A surface that mixes greasy and charged side chains poses a chemical problem: a binder must cover the former without leaving the latter short of water or partners. Here that surface belongs to peptidyl-tRNA hydrolase from Cloeon dipterum, and the binder is a nanobody. All structures and binding effects are model predictions, and experiments might show otherwise.

Target: MALVVRTDLQMKKGKIAAQCCHAAVGCYRQALRDTPELLAKWEMVGEPKIVLKCESELDMFDLHAKAMTLGFNTVLIRDAGHTQVAPGTVTALGVGPGEVESLVKGLKLL

Starting nanobody: QVQLVESGGGLVQAGGSLRLSCAASGFTSSILYAAWYRQAPGKEREWVAAILISNGATRYADSVKGRFTISRDNAKNTVYLQMNSLKPEDTAVYYCNVAAAGRSRIIDQYWGQGTQVTVSA

The predicted pose of the binder on its target:
Amino acid sequence: MALVVRTDLQMKKGKIAAQCCHAAVGCYRQALRDTPELLAKWEMVGEPKIVLKCESELDMFDLHAKAMTLGFNTVLIRDAGHTQVAPGTVTALGVGPGEVESLVKGLKLL
Amino acid sequence: QVQLVESGGGLVQAGGSLRLSCAASGFTSSILYAAWYRQAPGKEREWVAAILISNGATRYADSVKGRFTISRDNAKNTVYLQMNSLKPEDTAVYYCNVAAAGRSRIIDQYWGQGTQVTVSA
Repeated sequence: MALVVRTDLQMKKGKIAAQCCHAAVGCYRQALRDTPELLAKWEMVGEPKIVLKCESELDMFDLHAKAMTLGFNTVLIRDAGHTQVAPGTVTALGVGPGEVESLVKGLKLL
Repeated sequence: QVQLVESGGGLVQAGGSLRLSCAASGFTSSILYAAWYRQAPGKEREWVAAILISNGATRYADSVKGRFTISRDNAKNTVYLQMNSLKPEDTAVYYCNVAAAGRSRIIDQYWGQGTQVTVSA
């Protein structure tokens, strides 16, 4: 499972951690519905996660769209708090569980 | 009920132009992002162009840069793809993709049914 966060928003560590949690929970719930066999396999190997960074909103939407085109389980997360960001501003992207390496190989670790 | 209605496809000679439209209706919140994809027979669906609704920022696939322009009309909830200098290689079904904020923290994605574009030599 890959978790991508926006660093251009200058979120503090606690908020970044919370957005990653939302993305992971969202991916889990969606995979439980749509890809339960992949989910079970991922759980059996210890639920591996990697946290990556993204520097723009458009890059994050493009990455999400590419993930969908390739058939990955994926979710986009917006900040539900209405402070300091426009309504519907995305903060994080979750991809997987699955073989996400080809999608994220160009991204840097957080 | 959310709907995306694509239009403007058709048959055109090489070097010609078409304008695709994607009219969005039934959304309870603002559209955040729109993109065009295409799928040629026997090929995978490929990304063509994208626009961020908030600030109008755009991106294009290398194969269409300088020939295609994505734009928006926020008042009509409509996204456009102006296609100029069309080539036979542009022949495909073109799909509209839209991201919109829902009531949850998860951004919803929507797809149109597609519109055929055929470019004859």

Numbering is sequential along each chain, not by an antibody scheme. Initially, the nanobody's CDR1 and CDR2 loops meet a target helix bearing Leu58, Phe61 and Asp62, while CDR3 runs along the target strand containing Leu76 and Arg78. Each trial changes the parent, the best design so far.

What does I107Y do in CDR3?

Result: The variant is predicted to bind more tightly and becomes the parent. Like isoleucine, Tyr107 contacts the target's Leu76, Arg78 and Val90, but it adds a hydrogen bond to the Gly88 backbone, plausibly through its hydroxyl. The pose also shifts, moving binder Tyr33 from the target's Leu58 and Asp62 to His64, so the benefit may not be purely local.

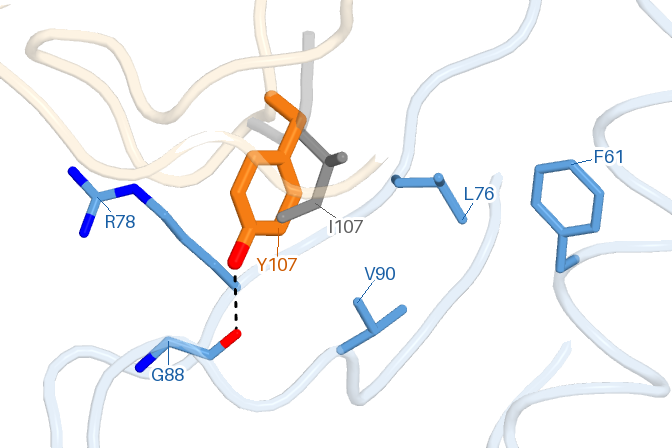
I107Y with target Leu76, Arg78, Gly88 and Val90; close-ups show old side chains in gray, new ones in orange and target residues in blue. Dashes in these pictures mark polar contacts in a single prediction; the text counts only contacts that most of the models share.

How does A99L+I106E fare in the same loop?

Result: It is far inferior by the score. Leu99 gains contact with the target's Phe61 and His64, while binder Tyr33 loses His64. Glu106 makes a backbone hydrogen bond to target Arg78 but gives up isoleucine's packing against Val75 and Ile77. A charge may suit that greasy patch poorly, though either change could be responsible.

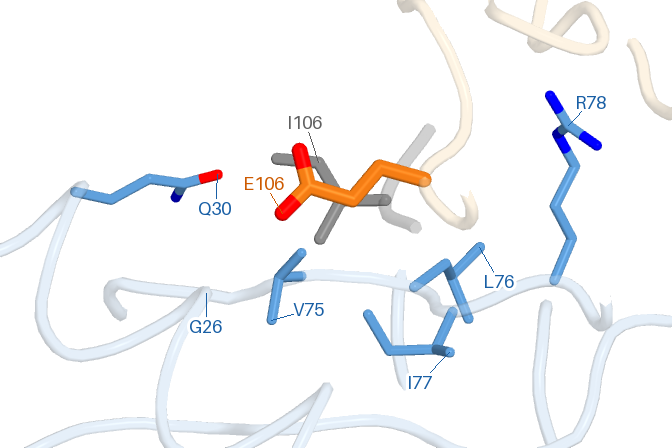
I106E with target Val75, Ile77 and Arg78.

What about I106E alone?

Result: Predicted binding is much weaker, and no reliable pose emerges. This change is damaging even without A99L, probably because it removes a close nonpolar fit to the target strand.

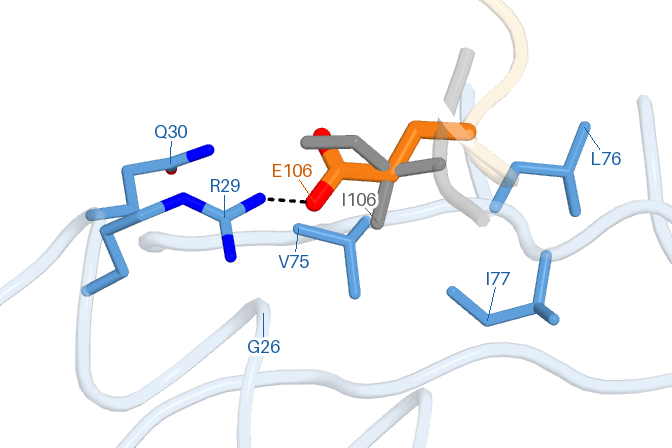
I106E with target Gln30, Val75 and Ile77.

What follows from Y33H+S54Y, in CDR1 and CDR2?

Result: The pair is predicted to bind much more weakly. Tyr54 touches and hydrogen-bonds to target Glu57, which serine only grazes. The smaller His33 retains target Phe61 but loses both packing and a hydrogen bond with His64, possibly the greater effect.

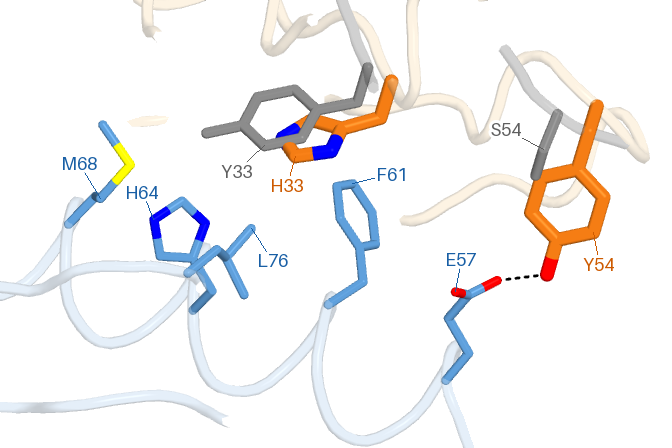
Y33H+S54Y with target Glu57, Phe61 and His64.

How does I106L compare?

Result: By the score it is far inferior, and the model cannot place it with confidence. Leucine matches isoleucine in size and greasiness but branches farther from the backbone. This suggests that shape matters against the target's Val75 and Ile77.

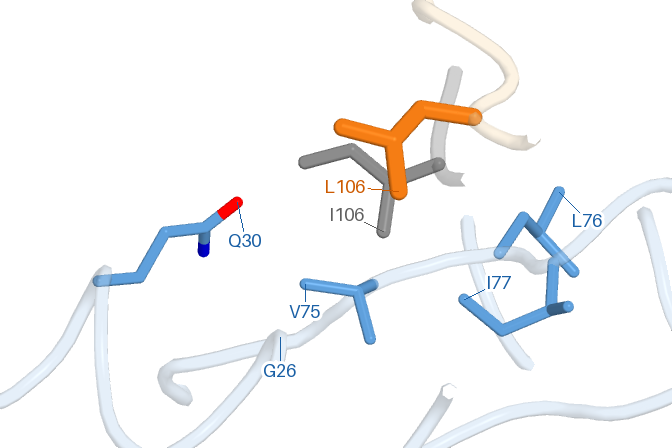
I106L with target Val75, Leu76 and Ile77.

What happens with L52N in CDR2?

Result: Predicted binding is about the same, and the parent stays. Leucine rests on the target's Leu58 and Phe61, whereas polar Asn52 only brushes Glu57 and Phe61. Binder Leu32 picks up Phe61 as Tyr33 and Ala50 lose it, perhaps partly compensating.

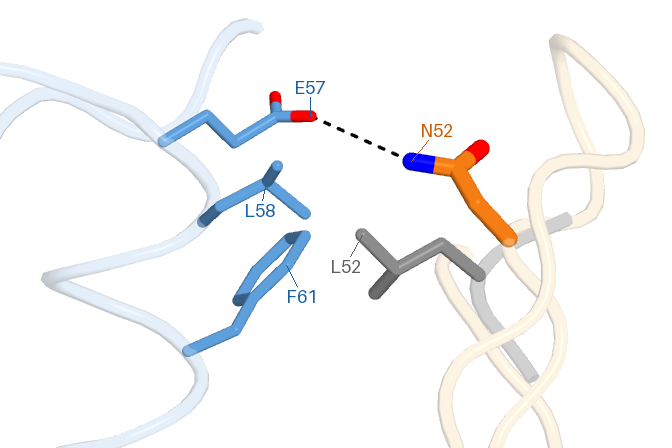
L52N with target Glu57, Leu58 and Phe61.

Where does R105Y+Y107I lead?

Result: This design is inferior by the score. Tyr105 keeps the backbone pairing with target Arg78 and adds contact with Ile77, but loses arginine's hydrogen bond to His22. Restoring Ile107 removes the bond to target Gly88 and undoes a favorable change, which alone might explain the decline.

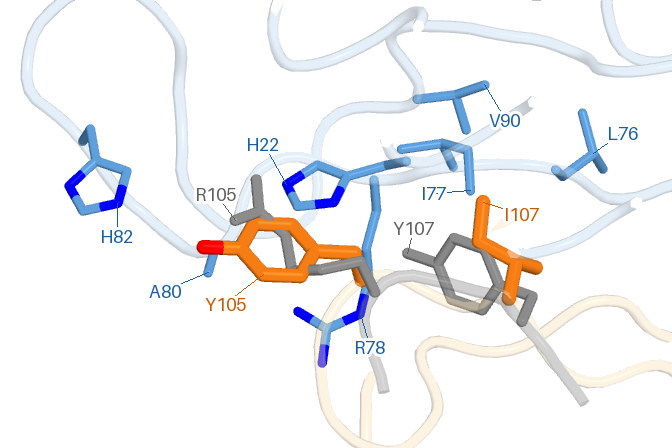
R105Y+Y107I with target His22, Ile77, Arg78 and Val90.

What is the effect of Y33M+I106F?

Result: Much weaker binding is predicted, with no dependable pose. Methionine lacks the ring and hydroxyl that Tyr33 offers the target's Phe61 and His64, and phenylalanine may fit poorly against Val75 and Ile77. Their effects cannot be separated.

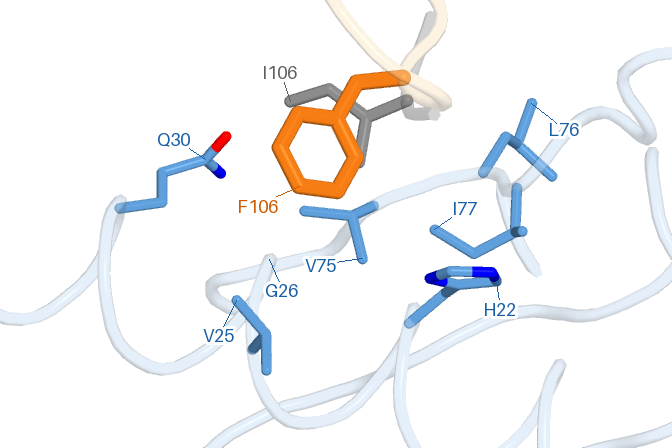
I106F with target Gly26, Val75 and Ile77.

How does CDR2 respond to A50P+L52A?

Result: The pair is roughly level by the score and is not kept. Pro50 loses alanine's contact with target Phe61, and Ala52 retains only a light touch on Glu57 and Phe61. Gains elsewhere, including a salt bridge from binder Arg59 to target Asp59, may offset this. Leu52 again looks dispensable.

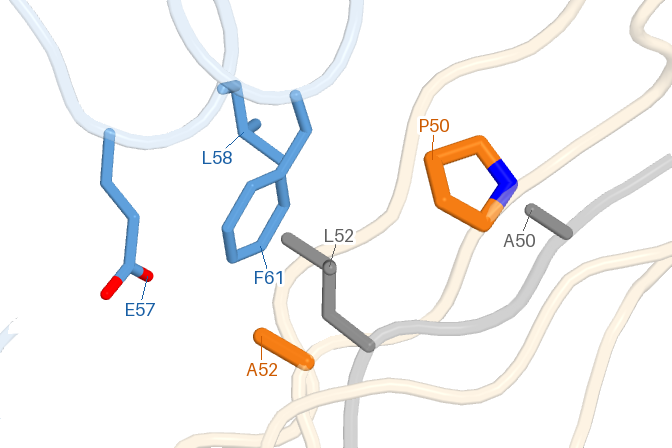
A50P+L52A with target Glu57, Leu58 and Phe61.

What comes of A101E+R105Q in CDR3?

Result: The variant is predicted to bind more weakly. Glu101 adds a salt bridge to target Arg78, while Gln105 preserves arginine's contacts and also reaches target Ala80. These contacts do not explain the decline.

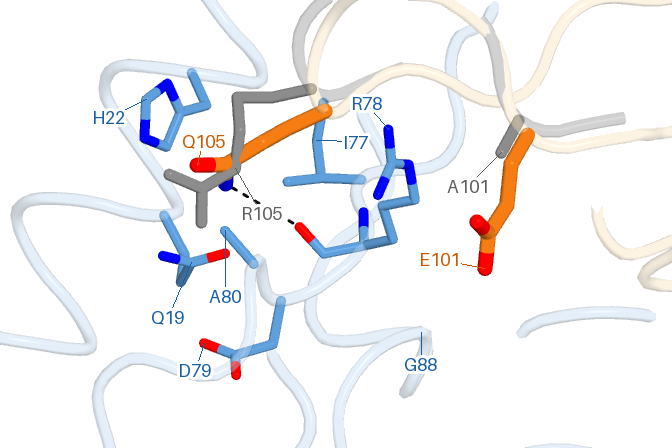
A101E+R105Q with target His22, Arg78 and Ala80.

And A101I+R103Y?

Result: It proves far inferior by the score. Ile101 lies against target Arg78 as alanine does, and neither arginine nor tyrosine at 103 engages the target steadily. Framework Arg45 loses a hydrogen bond to the target's Met68 backbone, but that hardly explains so large a drop.

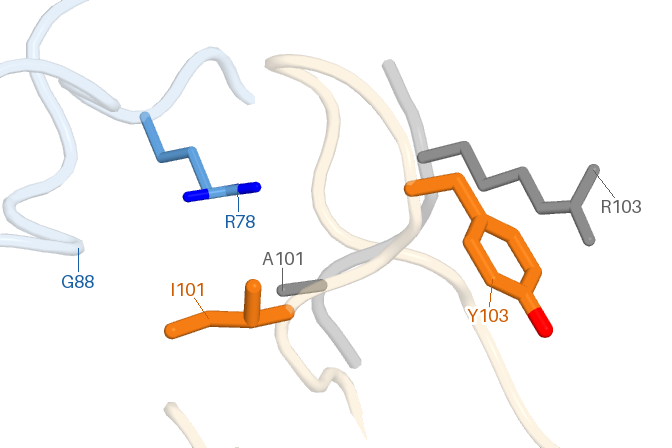
A101I+R103Y with target Arg78 and Gly88.

What does G102F+R103H do to this loop?

Result: Weaker binding is predicted. Neither new residue has a steady target contact, and the backbone hydrogen bonds from binder positions 102 and 104 to target Arg78 disappear. Glycine may permit a turn that larger residues resist.

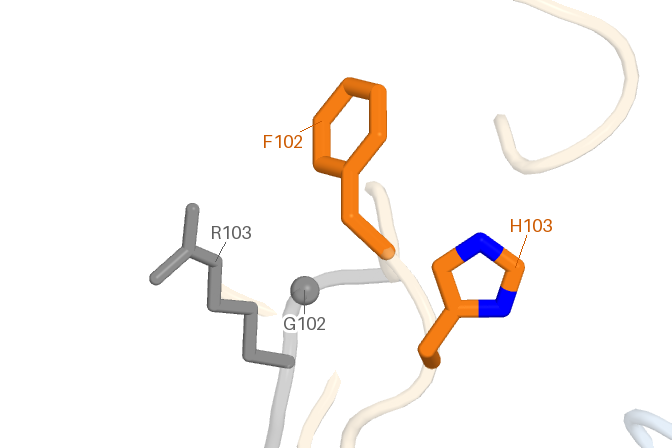
G102F+R103H, with no target residue near enough to draw.

How does A50V+S104W, spanning CDR2 and CDR3, perform?

Result: It is superior by the score and becomes the parent. Val50 keeps the contact with target Phe61 using a larger nonpolar side chain. Trp104 trades serine's backbone bond to target Arg78 for contact with Arg29, a suitable partner for an aromatic ring. Binder Arg59 also gains a salt bridge to target Asp59. Neither change can be credited alone.

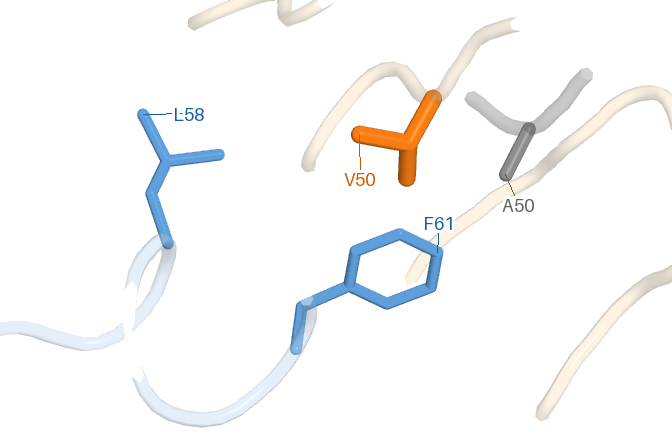
A50V with target Leu58 and Phe61.

What about A101P+Q109N in CDR3?

Result: This pair is predicted to bind more tightly and is carried into the new parent. Pro101 still rests on target Arg78 and may stiffen the loop, where Trp104 gains a backbone bond to that arginine. The shorter Asn109 keeps target Met68 and turns a packing contact with His64 into a hydrogen bond. Either change or both could help.

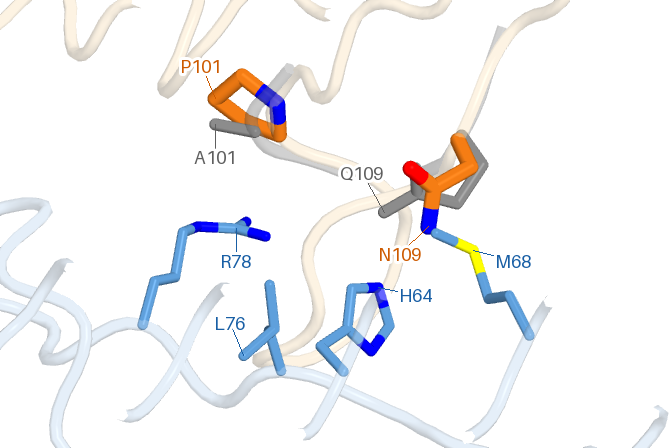
A101P+Q109N with target His64, Met68 and Arg78.

What happens with two aspartates, G102D+W104D?

Result: Predicted binding weakens. Asp104 keeps the backbone bond to target Arg78 but loses tryptophan's contact with Arg29. Binder positions 102 and 106 both lose their backbone bonds to Arg78, again consistent with a turn that prefers glycine.

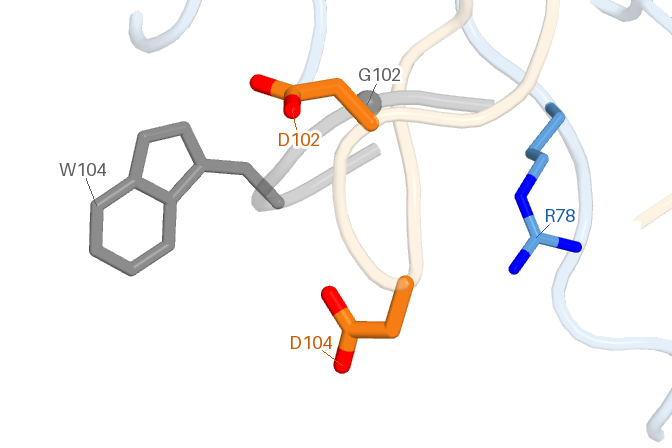
G102D+W104D with target Arg78, the old binder overlaid on the new pose.

How does Y33F+I106L fare?

Result: The design is far inferior by the score, and its pose is uncertain. In this parent, Tyr33 contacts the target's Phe61 and His64, and Ile106 makes a backbone bond to Arg78. I106L is damaging alone in an earlier parent, so the missing hydroxyl at 33 need not be the cause.

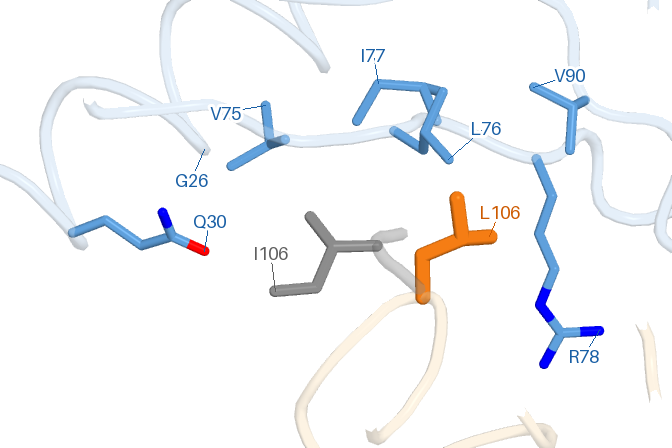
I106L with target Val75, Ile77 and Arg78.

What does Y33I do by itself?

Result: It is predicted to bind much more weakly, with no trustworthy pose. A branched aliphatic side chain apparently cannot replace tyrosine against the target's Phe61 and His64.

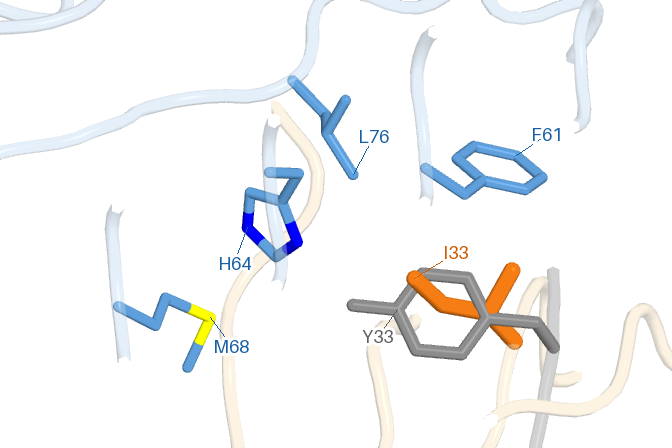
Y33I with target Phe61 and His64.

Where does Y33F+N109G leave the interface?

Result: By the score it is far inferior. Phe33 retains the target's Phe61 and His64 and adds Leu76, while Gly109 abandons the hydrogen bond to His64 and the contact with Met68. Losing asparagine is a plausible cause, though tyrosine's hydroxyl may matter too.

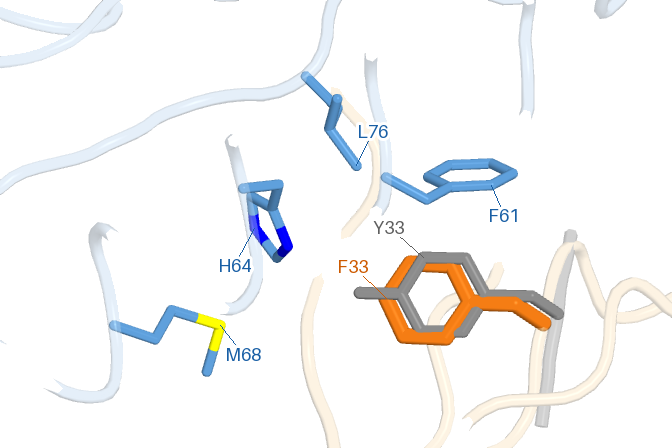
Y33F with target Phe61, His64 and Leu76.

What follows from R59N+R105E, in CDR2 and CDR3?

Result: Much weaker binding is predicted. Asn59 hydrogen-bonds to target Asp62 but forfeits arginine's salt bridges to Asp59 and Asp62 and its contact with Leu58. Glu105 keeps the backbone pairing with target Arg78 but brings negative charge near Asp79. Both changes plausibly worsen the charge match.

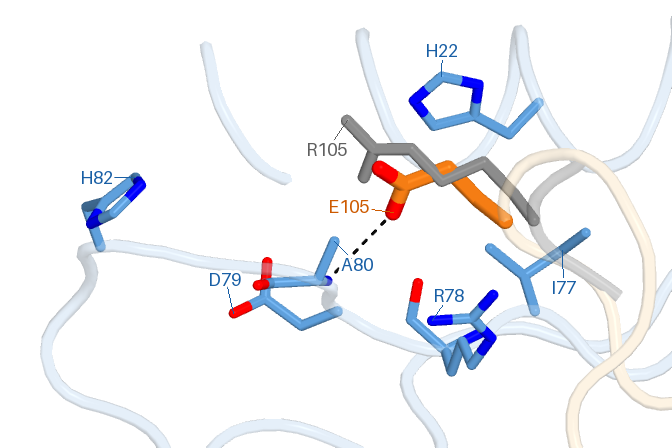
R105E with target His22, Arg78 and Asp79.

The best design overall carries A50V+A101P+S104W+I107Y+Q109N. It is far superior to the start by the score, and its predicted interface is moderately confident.

Final nanobody: QVQLVESGGGLVQAGGSLRLSCAASGFTSSILYAAWYRQAPGKEREWVAVILISNGATRYADSVKGRFTISRDNAKNTVYLQMNSLKPEDTAVYYCNVAAPGRWRIYDNYWGQGTQVTVSA

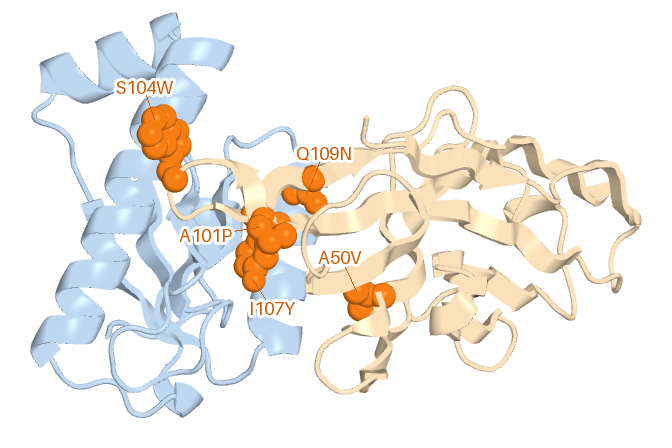
The final complex, with the target pale blue, the binder pale orange and side chains that differ from the start as orange spheres.

Along the target's Leu76 to Arg78 strand, the predictions favor a CDR3 that maintains its backbone hydrogen bonds. The clearest preferences are isoleucine at binder position 106 and tyrosine at 107, which reaches target Gly88. Paired changes also support proline at 101, glycine at 102 and an aromatic ring at 104 against target Arg29.

On the helix, they favor binder Tyr33 against the target's Phe61 and His64. Less certainly, they favor nonpolar Val50 beside Phe61, a short amide at 109 for His64, and Arg59 facing Asp59 and Asp62. Binder position 52 tolerates smaller or polar residues.

The predictions argue against replacing Tyr33 or Ile106, adding a side chain at 102, or putting an acid at 105 near target Asp79. Extra contacts, even a salt bridge, do not guarantee tighter predicted binding.